User: Which surface of the target does this minibinder cover? The target is an aminotransferase class V domain-containing protein from Sphingopyxis, and the binder has 77 residues.

Target: MAERFHLPPGATYLKSHSVGCQPRAAETLLRDRLLTPWRETGEAWPHWLEAIDQWRAALAGLIGAEAQDLCPATNVSAGLSRYISALGTATTRRTILLAPSAFPTIGYVASGLAAAGWKTGYLPADADVRDPASWAAALDDDVALVVAMHVSSVSGALTDVAAVAAAAKTAGARCIADCAQSVGVVPVTPALWGVDAVLGTSVKWLCGGPGAAWLWVAPHDRSTLDPMERGWWSHENPFEMDIADFRYAPDARRWWGGTPDVAPFILSTAGIGEIAAIGVPAIRGHNAALQAMLRDALEARTPQWRWPSGAIGGTLCIDTGTDQPRVAAALERHNLRADFRGSILRVSFHAYNDAADAHAAAEALS

Starting design: SDEVLEKLREALDDEDISEQQAYELFSELVRHANTDEIAEEVMEVLEEYKDSDSPAVKEFIEEFEGFAEFRKLNKAR

Here is the predicted structure of the unmutated complex.
């Protein structure tokens, strides 16, 4: 696996939950699909648009979706804002329901929409986000949208988003799953879940670098919701060039907006290609085995820490409490690359990790 | 062990198995499937459930099949 990725030399890399390692294929793909057409053809755009179509197809294959349901976005925040802008004309409901443990950008986007009449609702702080009854109890007749984190970035909790989507549907609300912490390490299957949309990014588990986020919109909404962000690439015929006559594209391209980004999606294609070649189920099993190895070696020796309970995604999120300064020093001393959210240590294993990495972490952190 | 395989059958017979229960079982199985013989015994049990309508059971089978194959590739290193 290390022969497929550039790994930091001399380090134990345990933070793929933040930045996945660079695929060795990334430079070749960027050269061949971005730089060479630009330099040599005098007709760069047909090649660049083909490269984005190849990205849509690659991601569609990875998540069991159709390419026509997928739209590029710069980041998760942009994708979410775009979706909510379209929802606002389809319903009179105005509450966006979140867990207080959601990634903060979700709350910031929602709070920014207050001027447009949107309100943010939260689950109780002590609610179990994995339990669909927690969501059902908070779903009232003003909730337009639930945003569920498929995997929490601070606890690692793995949520049954299909059950949350079913609860939302019963209450007349739509459901988005944010898959930033799952895609590439936990199976993501939006069509089987029955969610209305999915948000994701390429920089973490997909090993695709920053700037290539995406929005999947379910077929029932893809062609009927009208996003406020329009641009010539949202147009049914982008080259028609009639300023007075806008018509939305019939598929997820309607959500795209202006001139597409290209380079981030080529890099994302390189990452998706390696993940798909290995297989997400294989990566999930490998990740789970290494998590279990680290827990078996370290948990009993750290009774003062709070280890996660129940189902988790790809990241062990361990609250080290007052030990955080000692643990941070140990990471530095032993050349381990992991990170913190407050006192919470985050450790993750990808396809390029092995048992030696889990043992090194156990030894360094004891 | 035979105890782990029996627990596996009991869990997979419950078509309403939760995602949490499936994860905990999977974590236990990957710790015990440390030889090709044991992994193959697990695969033989999983074959009995390949036509399950349960999304959780289908996902479990795919994840273990992927783990077993990836384990073989890593042994070649």
């Amino acid at each position: 696996m290390a022969e497929r990725f550039h790994l930091p030399p001399g380090a134990t890399y345990l933070k793929s939950h933040s930045v996945g390692c660079q695929p060795r294929a990334a430079e070749t793909l960027l050269r061949d699909r971005l730089l060479t057409p630009w330099r040599e053809t005098g007709e760069a755009w047909p090649h660049w648009l083909e490269a984005i179509d190849q990205w849509r197809a690659a991601l569609a294959g990875l998540i069991g979706a159709e390419a026509q349901d997928l739209c590029p976005a710069t980041n998760v925040s942009a994708g979410l804002s775009r979706y909510i802008s379209a929802l606002g004309t389809a319903t009179t409901r105005r509450t966006i329901l979140l867990a207080p443990s959601a990634f903060p950008t979700i709350g910031y986007v929602a709070s920014g929409l207050a001027a447009a009449g949107w309100k943010t609702g939260y689950l109780p702080a002590d609610a179990d986000v994995r339990d669909p009854a927690s969501w059902a109890a908070a779903l009232d007749d003003d909730v337009a949208l639930v945003v569920a984190m498929h995997v929490s970035s601070v606890s690692g909790a793995l949520t049954d988003v299909a059950a949350v989507a079913a609860a939302a549907k019963t209450a007349g609300a739509r459901c988005i799953a944010d898959c930033a912490q799952s895609v590439g390490v936990v199976p993501v299957t939006p069509a089987l879940w029955g969610v209305d949309a999915v948000l994701g990014t390429s920089v973490k588990w997909l090993c695709g670098g920053p700037g290539a986020a995406w929005l999947w919109v379910a077929p029932h909404d893809r062609s009927t919701l009208d996003p406020m962000e329009r641009g010539w690439w949202s147009h049914e015929n982008p080259f028609e060039m009639d300023i007075a006559d806008f018509r939305y594209a019939p598929d997820a391209r309607r959500w795209w907006g202006g001139t597409p980004d290209v380079a981030p999606f080529i890099l994302s294609t390189a990452g998706i290609g390696e993940i798909a070649a290995i297989g997400v189920p294989a990566i999930r099993g490998h990740n789970a085995a290494l998590q279990a190895m680290l827990r078996d070696a370290l948990e009993a020796r750290t009774p003062q820490w709070r280890w996660p309970s129940g189902a988790i995604g790809g990241t062990l999120c361990i609250d080290t409490g007052t030990d955080q300064p000692r643990v941070a020093a140990a990471l530095e001393r032993h050349n381990l690359r992991a990170d913190f959210r407050g006192s919470i240590l985050r450790v993750s294993f990808h396809a390029y990790n092995d048992a030696a990495d889990a043992h090194a972490a156990a030894e360094a952190l004891s | 062990s035979d105890e782990v395989l029996e627990k596996l059958r009991e869990a997979l017979d419950d078509e309403d198995i939760s995602e949490q229960q499936a994860y905990e079982l999977f974590s236990e199985l990957v710790r015990h499937a440390n030889t090709d013989e044991i992994a193959e015994e697990v695969m033989e049990v999983l074959e009995e459930y390949k036509d399950s309508d349960s999304p959780a059971v289908k996902e479990f089978i795919e994840e273990f099949e992927g783990f077993a194959e990836f384990r073989k590739l890593n042994k070649a290193r």

Model: The site is an exposed, alanine-rich helix and its neighboring loops and helices. All complexes here are models, and the binding outcomes are predicted from them, not measured.

User: What comes of swapping binder glutamine 20 to valine and phenylalanine 26 to leucine?

Model: Predicted binding is greatly improved, making this the incumbent, the design that further swaps build on. The start has no reliable docking position, but now Val20 and Leu26, in binder helix 2, rest on target Ala311 and Ala288 respectively. Modest hydrophobic side chains plausibly suit these alanines, though neither swap can be credited alone.

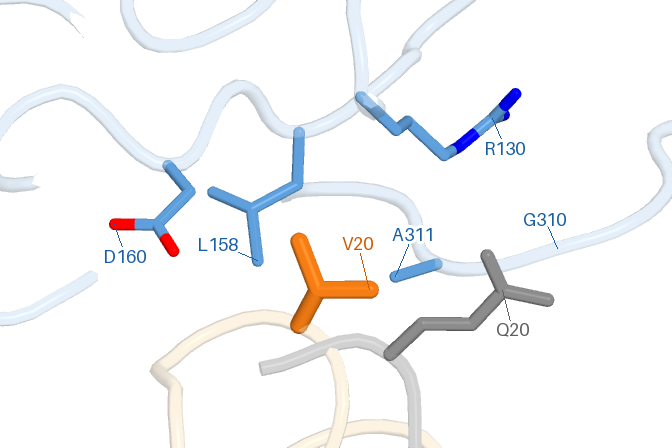
Glutamine 20 to valine near target Leu158 and Ala311, with the old side chain gray, the new one orange and target residues blue. The close-ups each come from a single predicted structure, whose polar contacts are dashed; a bond that most other predictions lack is treated as absent in the text.

User: And tyrosine 23 to aspartate?

Model: It ranks far worse. In helix 2, the tyrosine lies against target Arg284, Ala311 and Ile312 and hydrogen-bonds to Gln291. Aspartate touches target Leu158 and forms a salt bridge with Arg284, while binder Glu19 loses its hydrogen bond to target His150. A charge pair apparently cannot replace the ring.

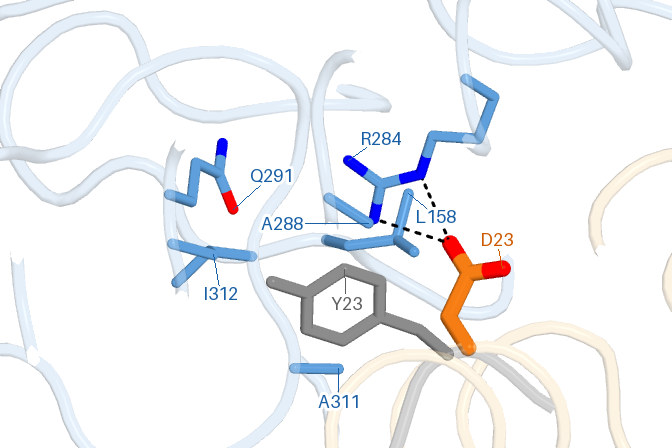
Tyrosine 23 to aspartate, with target Leu158, Arg284 and Gln291.

User: What about leucine 26 to valine with phenylalanine 70 to alanine?

Model: The pair is predicted to be very damaging. In the incumbent, Leu26 meets target Ala288, and Phe70, in helix 4, nestles among target Met1, Ile278, Ala282, His286 and Ala351. With both shortened, no dependable placement remains, though this round cannot divide the blame.

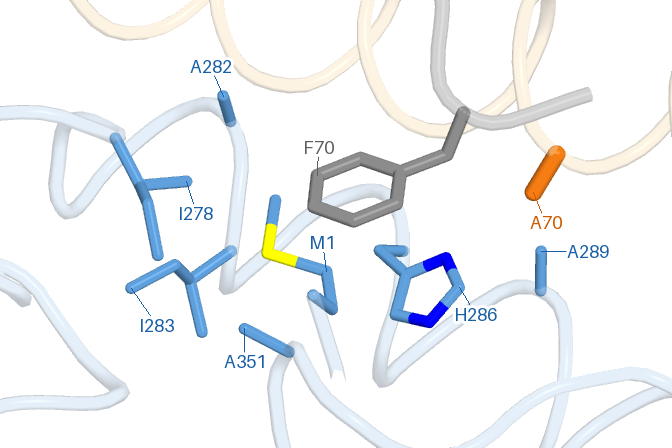
Phenylalanine 70 to alanine, with target Met1, Ile278 and His286.

User: How does alanine 56 to tyrosine fare?

Model: It ranks better and joins the incumbent. The alanine, in helix 4, has no lasting target contact, whereas tyrosine grazes target Ala162 and Trp193. Binder Arg31 also gains packing against target Asp296. The ring may extend the interface, although such light contact is a thin explanation.

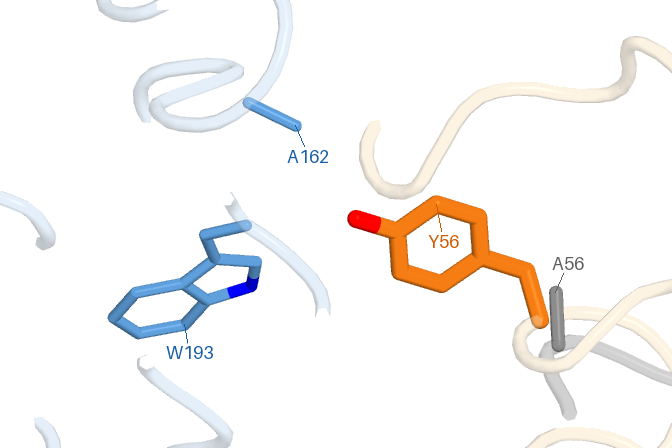
Alanine 56 to tyrosine, with target Ala162 and Trp193.

User: Glutamate 63 to isoleucine?

Model: Predicted binding is sharply reduced. Either side chain reaches from helix 4 to target Pro281 and Arg284, so these contacts do not explain it. Branching near the backbone may fit poorly, and binder Val30 does lose touch with target Ala289.

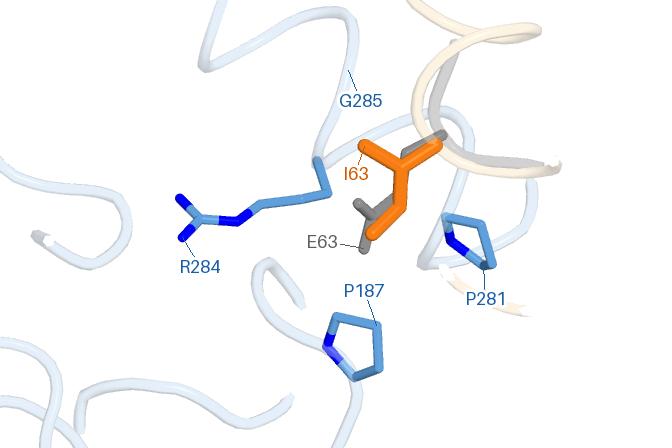
Glutamate 63 to isoleucine, with target Pro281 and Arg284.

User: What does phenylalanine 70 to alanine do alone?

Model: It is predicted to impair binding severely. Of the ring's target partners, alanine keeps only His286. A methyl group presumably leaves this largely hydrophobic pocket unfilled, and the loss occurs even with binder Leu26 intact.

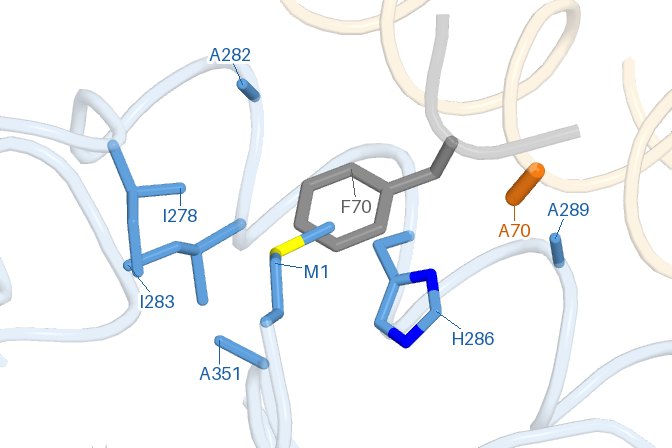
Phenylalanine 70 to alanine, with target Ala282, His286 and Ala351.

User: And glutamate 24 to aspartate with arginine 31 to proline?

Model: Together these helix 2 swaps rank far worse. Asp24 keeps the contact with target Ala311 and hydrogen-bonds to its backbone, but Pro31 gives up the arginine's salt bridge to target Asp296. Binder Phe70 also loses target Ile278 and Ala282. Proline may distort the helix, though its effect is not isolated.

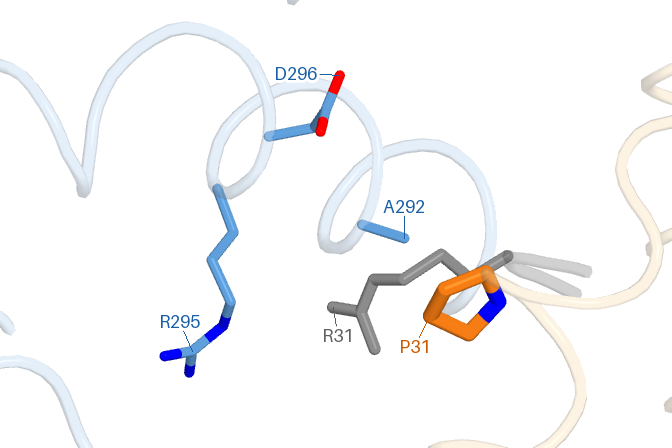
Arginine 31 to proline, with target Ala292, Arg295 and Asp296.

User: What about glutamate 62 to tyrosine plus glutamate 63 to aspartate?

Model: Predicted binding is greatly reduced. Both glutamates lean on target Pro281, with Glu63 also reaching Arg284, and without them the binder finds no convincing position. Tyrosine could be too bulky, aspartate too short, or both.

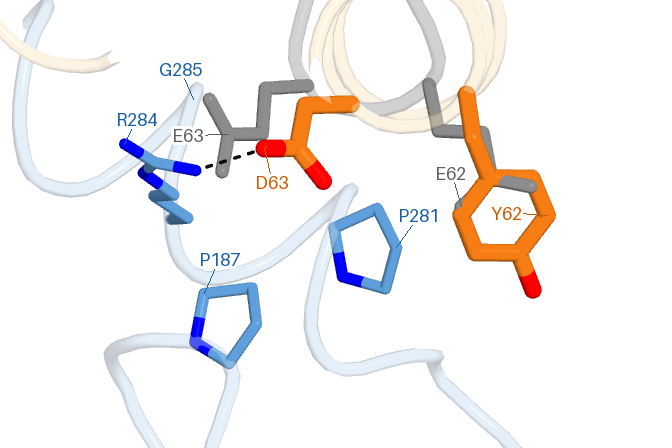
Glutamate 62 to tyrosine and glutamate 63 to aspartate, with target Pro281 and Arg284.

User: Tyrosine 23 to phenylalanine, together with alanine 76 to glutamate?

Model: This round is predicted to be highly damaging. Phe23 keeps the tyrosine's packing partners and adds target Ala288, but cannot hydrogen-bond to Gln291. Binder Val20 and Leu26 also slip off their target alanines. Position 76, in helix 4, makes no stable contact either way, so the missing hydroxyl is the likelier cause, though unproven.

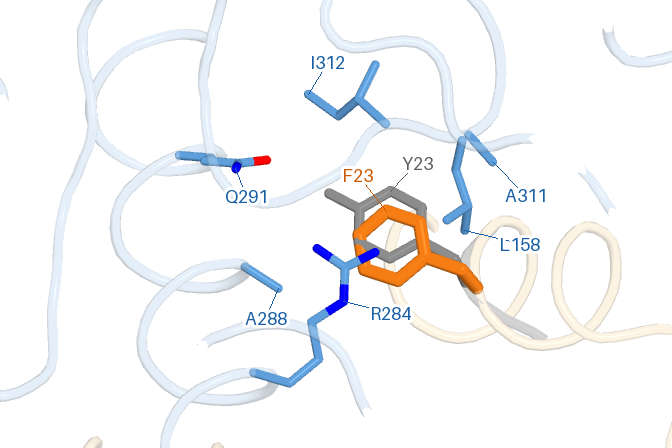
Tyrosine 23 to phenylalanine, with target Arg284, Ala288 and Gln291.

User: How about phenylalanine 67 to arginine?

Model: That ranks far worse. Both side chains extend from helix 4 over target Gly285 and Ala289. This flat, nonpolar patch probably suits a ring, while offering nothing to offset arginine's charge.

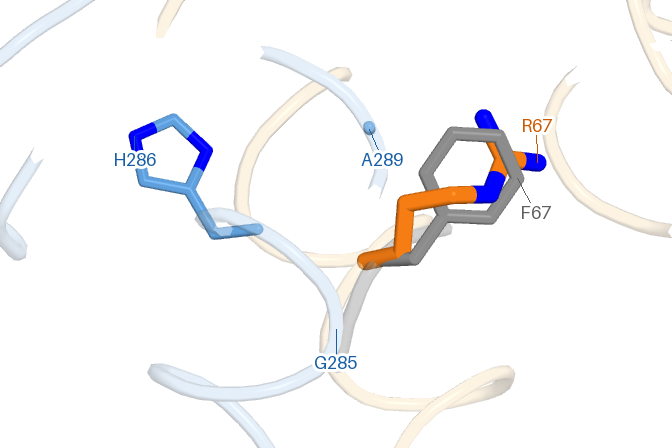
Phenylalanine 67 to arginine, with target Gly285 and Ala289.

User: And tyrosine 23 to histidine?

Model: The swap is predicted to be advantageous and enters the incumbent. Histidine gives up target Gln291, Ala311 and Ile312, but touches Leu158 and adds a hydrogen bond to Arg284. Binder Val20 and Tyr56 gain target Leu158 and Leu192 respectively. Considering aspartate and phenylalanine too, this position seems to favor a ring that can hydrogen-bond.

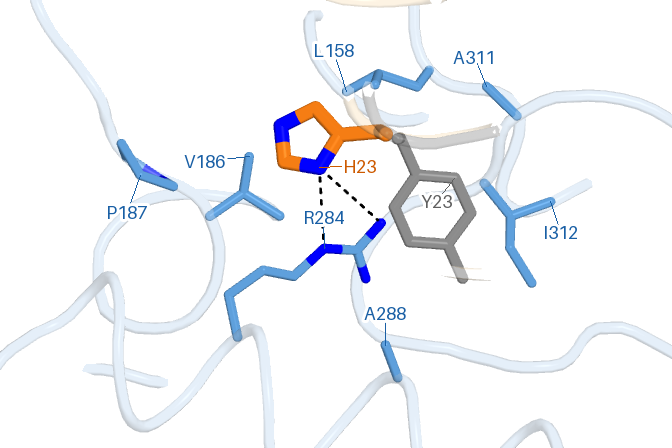
Tyrosine 23 to histidine, with target Leu158 and Arg284.

User: What happens with glutamate 63 to methionine?

Model: Predicted binding is essentially unchanged, so the incumbent keeps Glu63. Methionine lies against the same target residues, Pro281 and Arg284, suggesting that a long, flexible chain matters more here than negative charge.

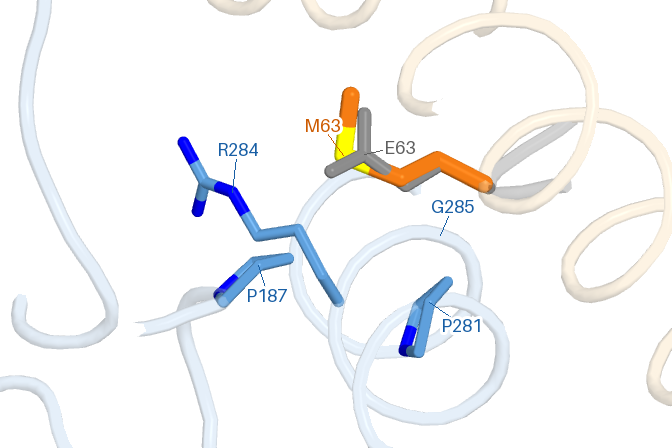
Glutamate 63 to methionine, with target Pro281 and Arg284.

User: Phenylalanine 70 to glutamine?

Model: It ranks worse. Glutamine hydrogen-bonds to target His286 and touches Ala289, but loses Met1, Ile278, Ala282 and Ala351. The polar bond seemingly fails to repay the lost hydrophobic packing.

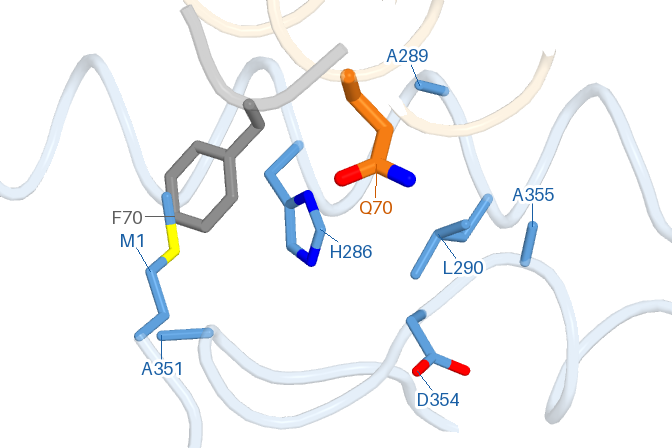
Phenylalanine 70 to glutamine, with target Met1, His286 and Ala289.

User: What about leucine 26 to glutamate?

Model: This is predicted to impair binding heavily. Glutamate still meets target Ala288, but pressing a carboxylate against a methyl group probably strips away water without supplying a polar partner. Binder Phe70 also loses target Ala351.

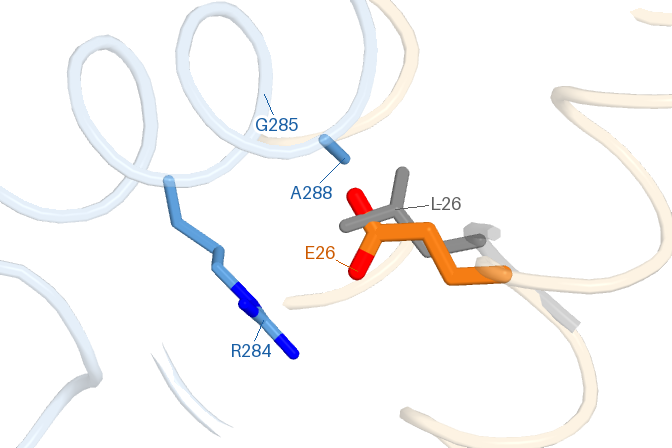
Leucine 26 to glutamate, with target Arg284 and Ala288.

User: And lysine 7 to isoleucine with glutamate 63 to methionine?

Model: The pair is predicted to be tolerated, ranking about level with the incumbent, which stays. Position 7, in helix 1, has no persistent target contact before or after, and Met63 again covers target Pro281 and Arg284. Binder Arg77 loses its salt bridge to target Asp354 at no evident net cost.

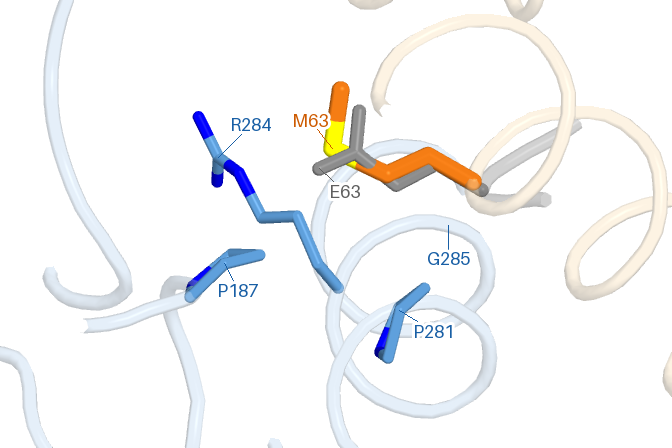
Glutamate 63 to methionine, with target Pro187, Pro281 and Arg284.

User: How does glutamate 63 to lysine fare?

Model: It ranks far worse. Where glutamate rests on target Pro281 and Arg284, lysine leaves the binder with no reliable placement. Since lysine is long and flexible like methionine, repulsion from Arg284 is a reasonable inference.

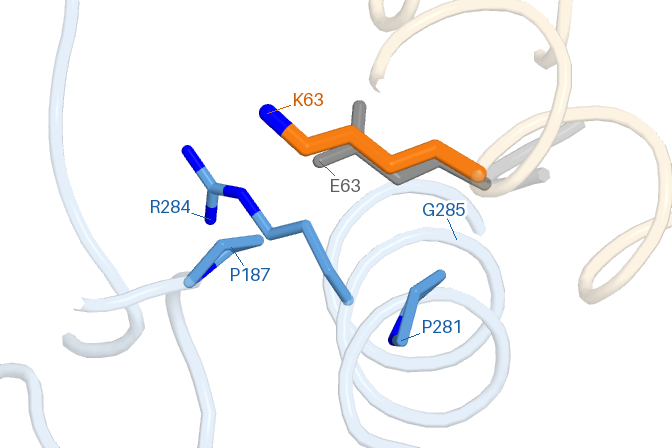
Glutamate 63 to lysine, with target Pro281 and Arg284.

User: Which design ranks best overall?

Model: The one combining glutamine 20 to valine, tyrosine 23 to histidine, phenylalanine 26 to leucine and alanine 56 to tyrosine. Its interface is confidently modeled, and its predicted binding is far better than the start's.

Final design: SDEVLEKLREALDDEDISEVQAHELLSELVRHANTDEIAEEVMEVLEEYKDSDSPYVKEFIEEFEGFAEFRKLNKAR

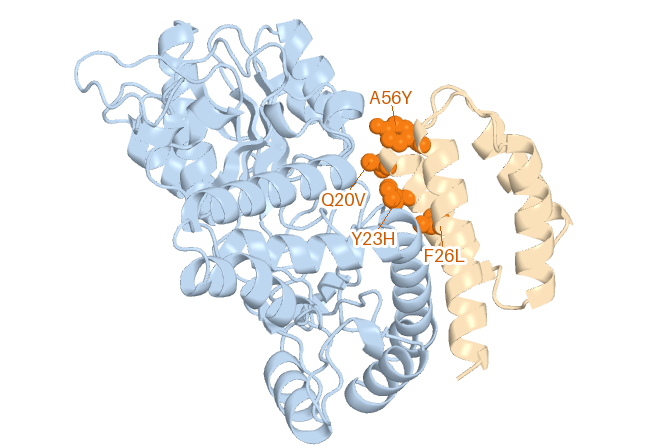
The final complex, with the target pale blue, the binder pale orange and side chains that differ from the start as orange spheres.

User: So what does this target want from a binder?

Model: The predictions favor a largely nonpolar face on binder helices 2 and 4. Phe70 fills the pocket around target Ile278 and His286, Phe67 covers target Gly285 and Ala289, and aliphatic Val20, Leu26 and Val30 meet target alanines. Binder position 23 does best with a hydrogen-bonding ring, histidine ahead of tyrosine, and position 56 with tyrosine over alanine. Position 63 suits a long, flexible glutamate or methionine, while Arg31 supplies a salt bridge to target Asp296.

The predictions argue against a small or polar residue at binder position 70, aspartate at 23, glutamate at 26, arginine at 67, and isoleucine or lysine at 63. Proline within helix 2 is probably best avoided too.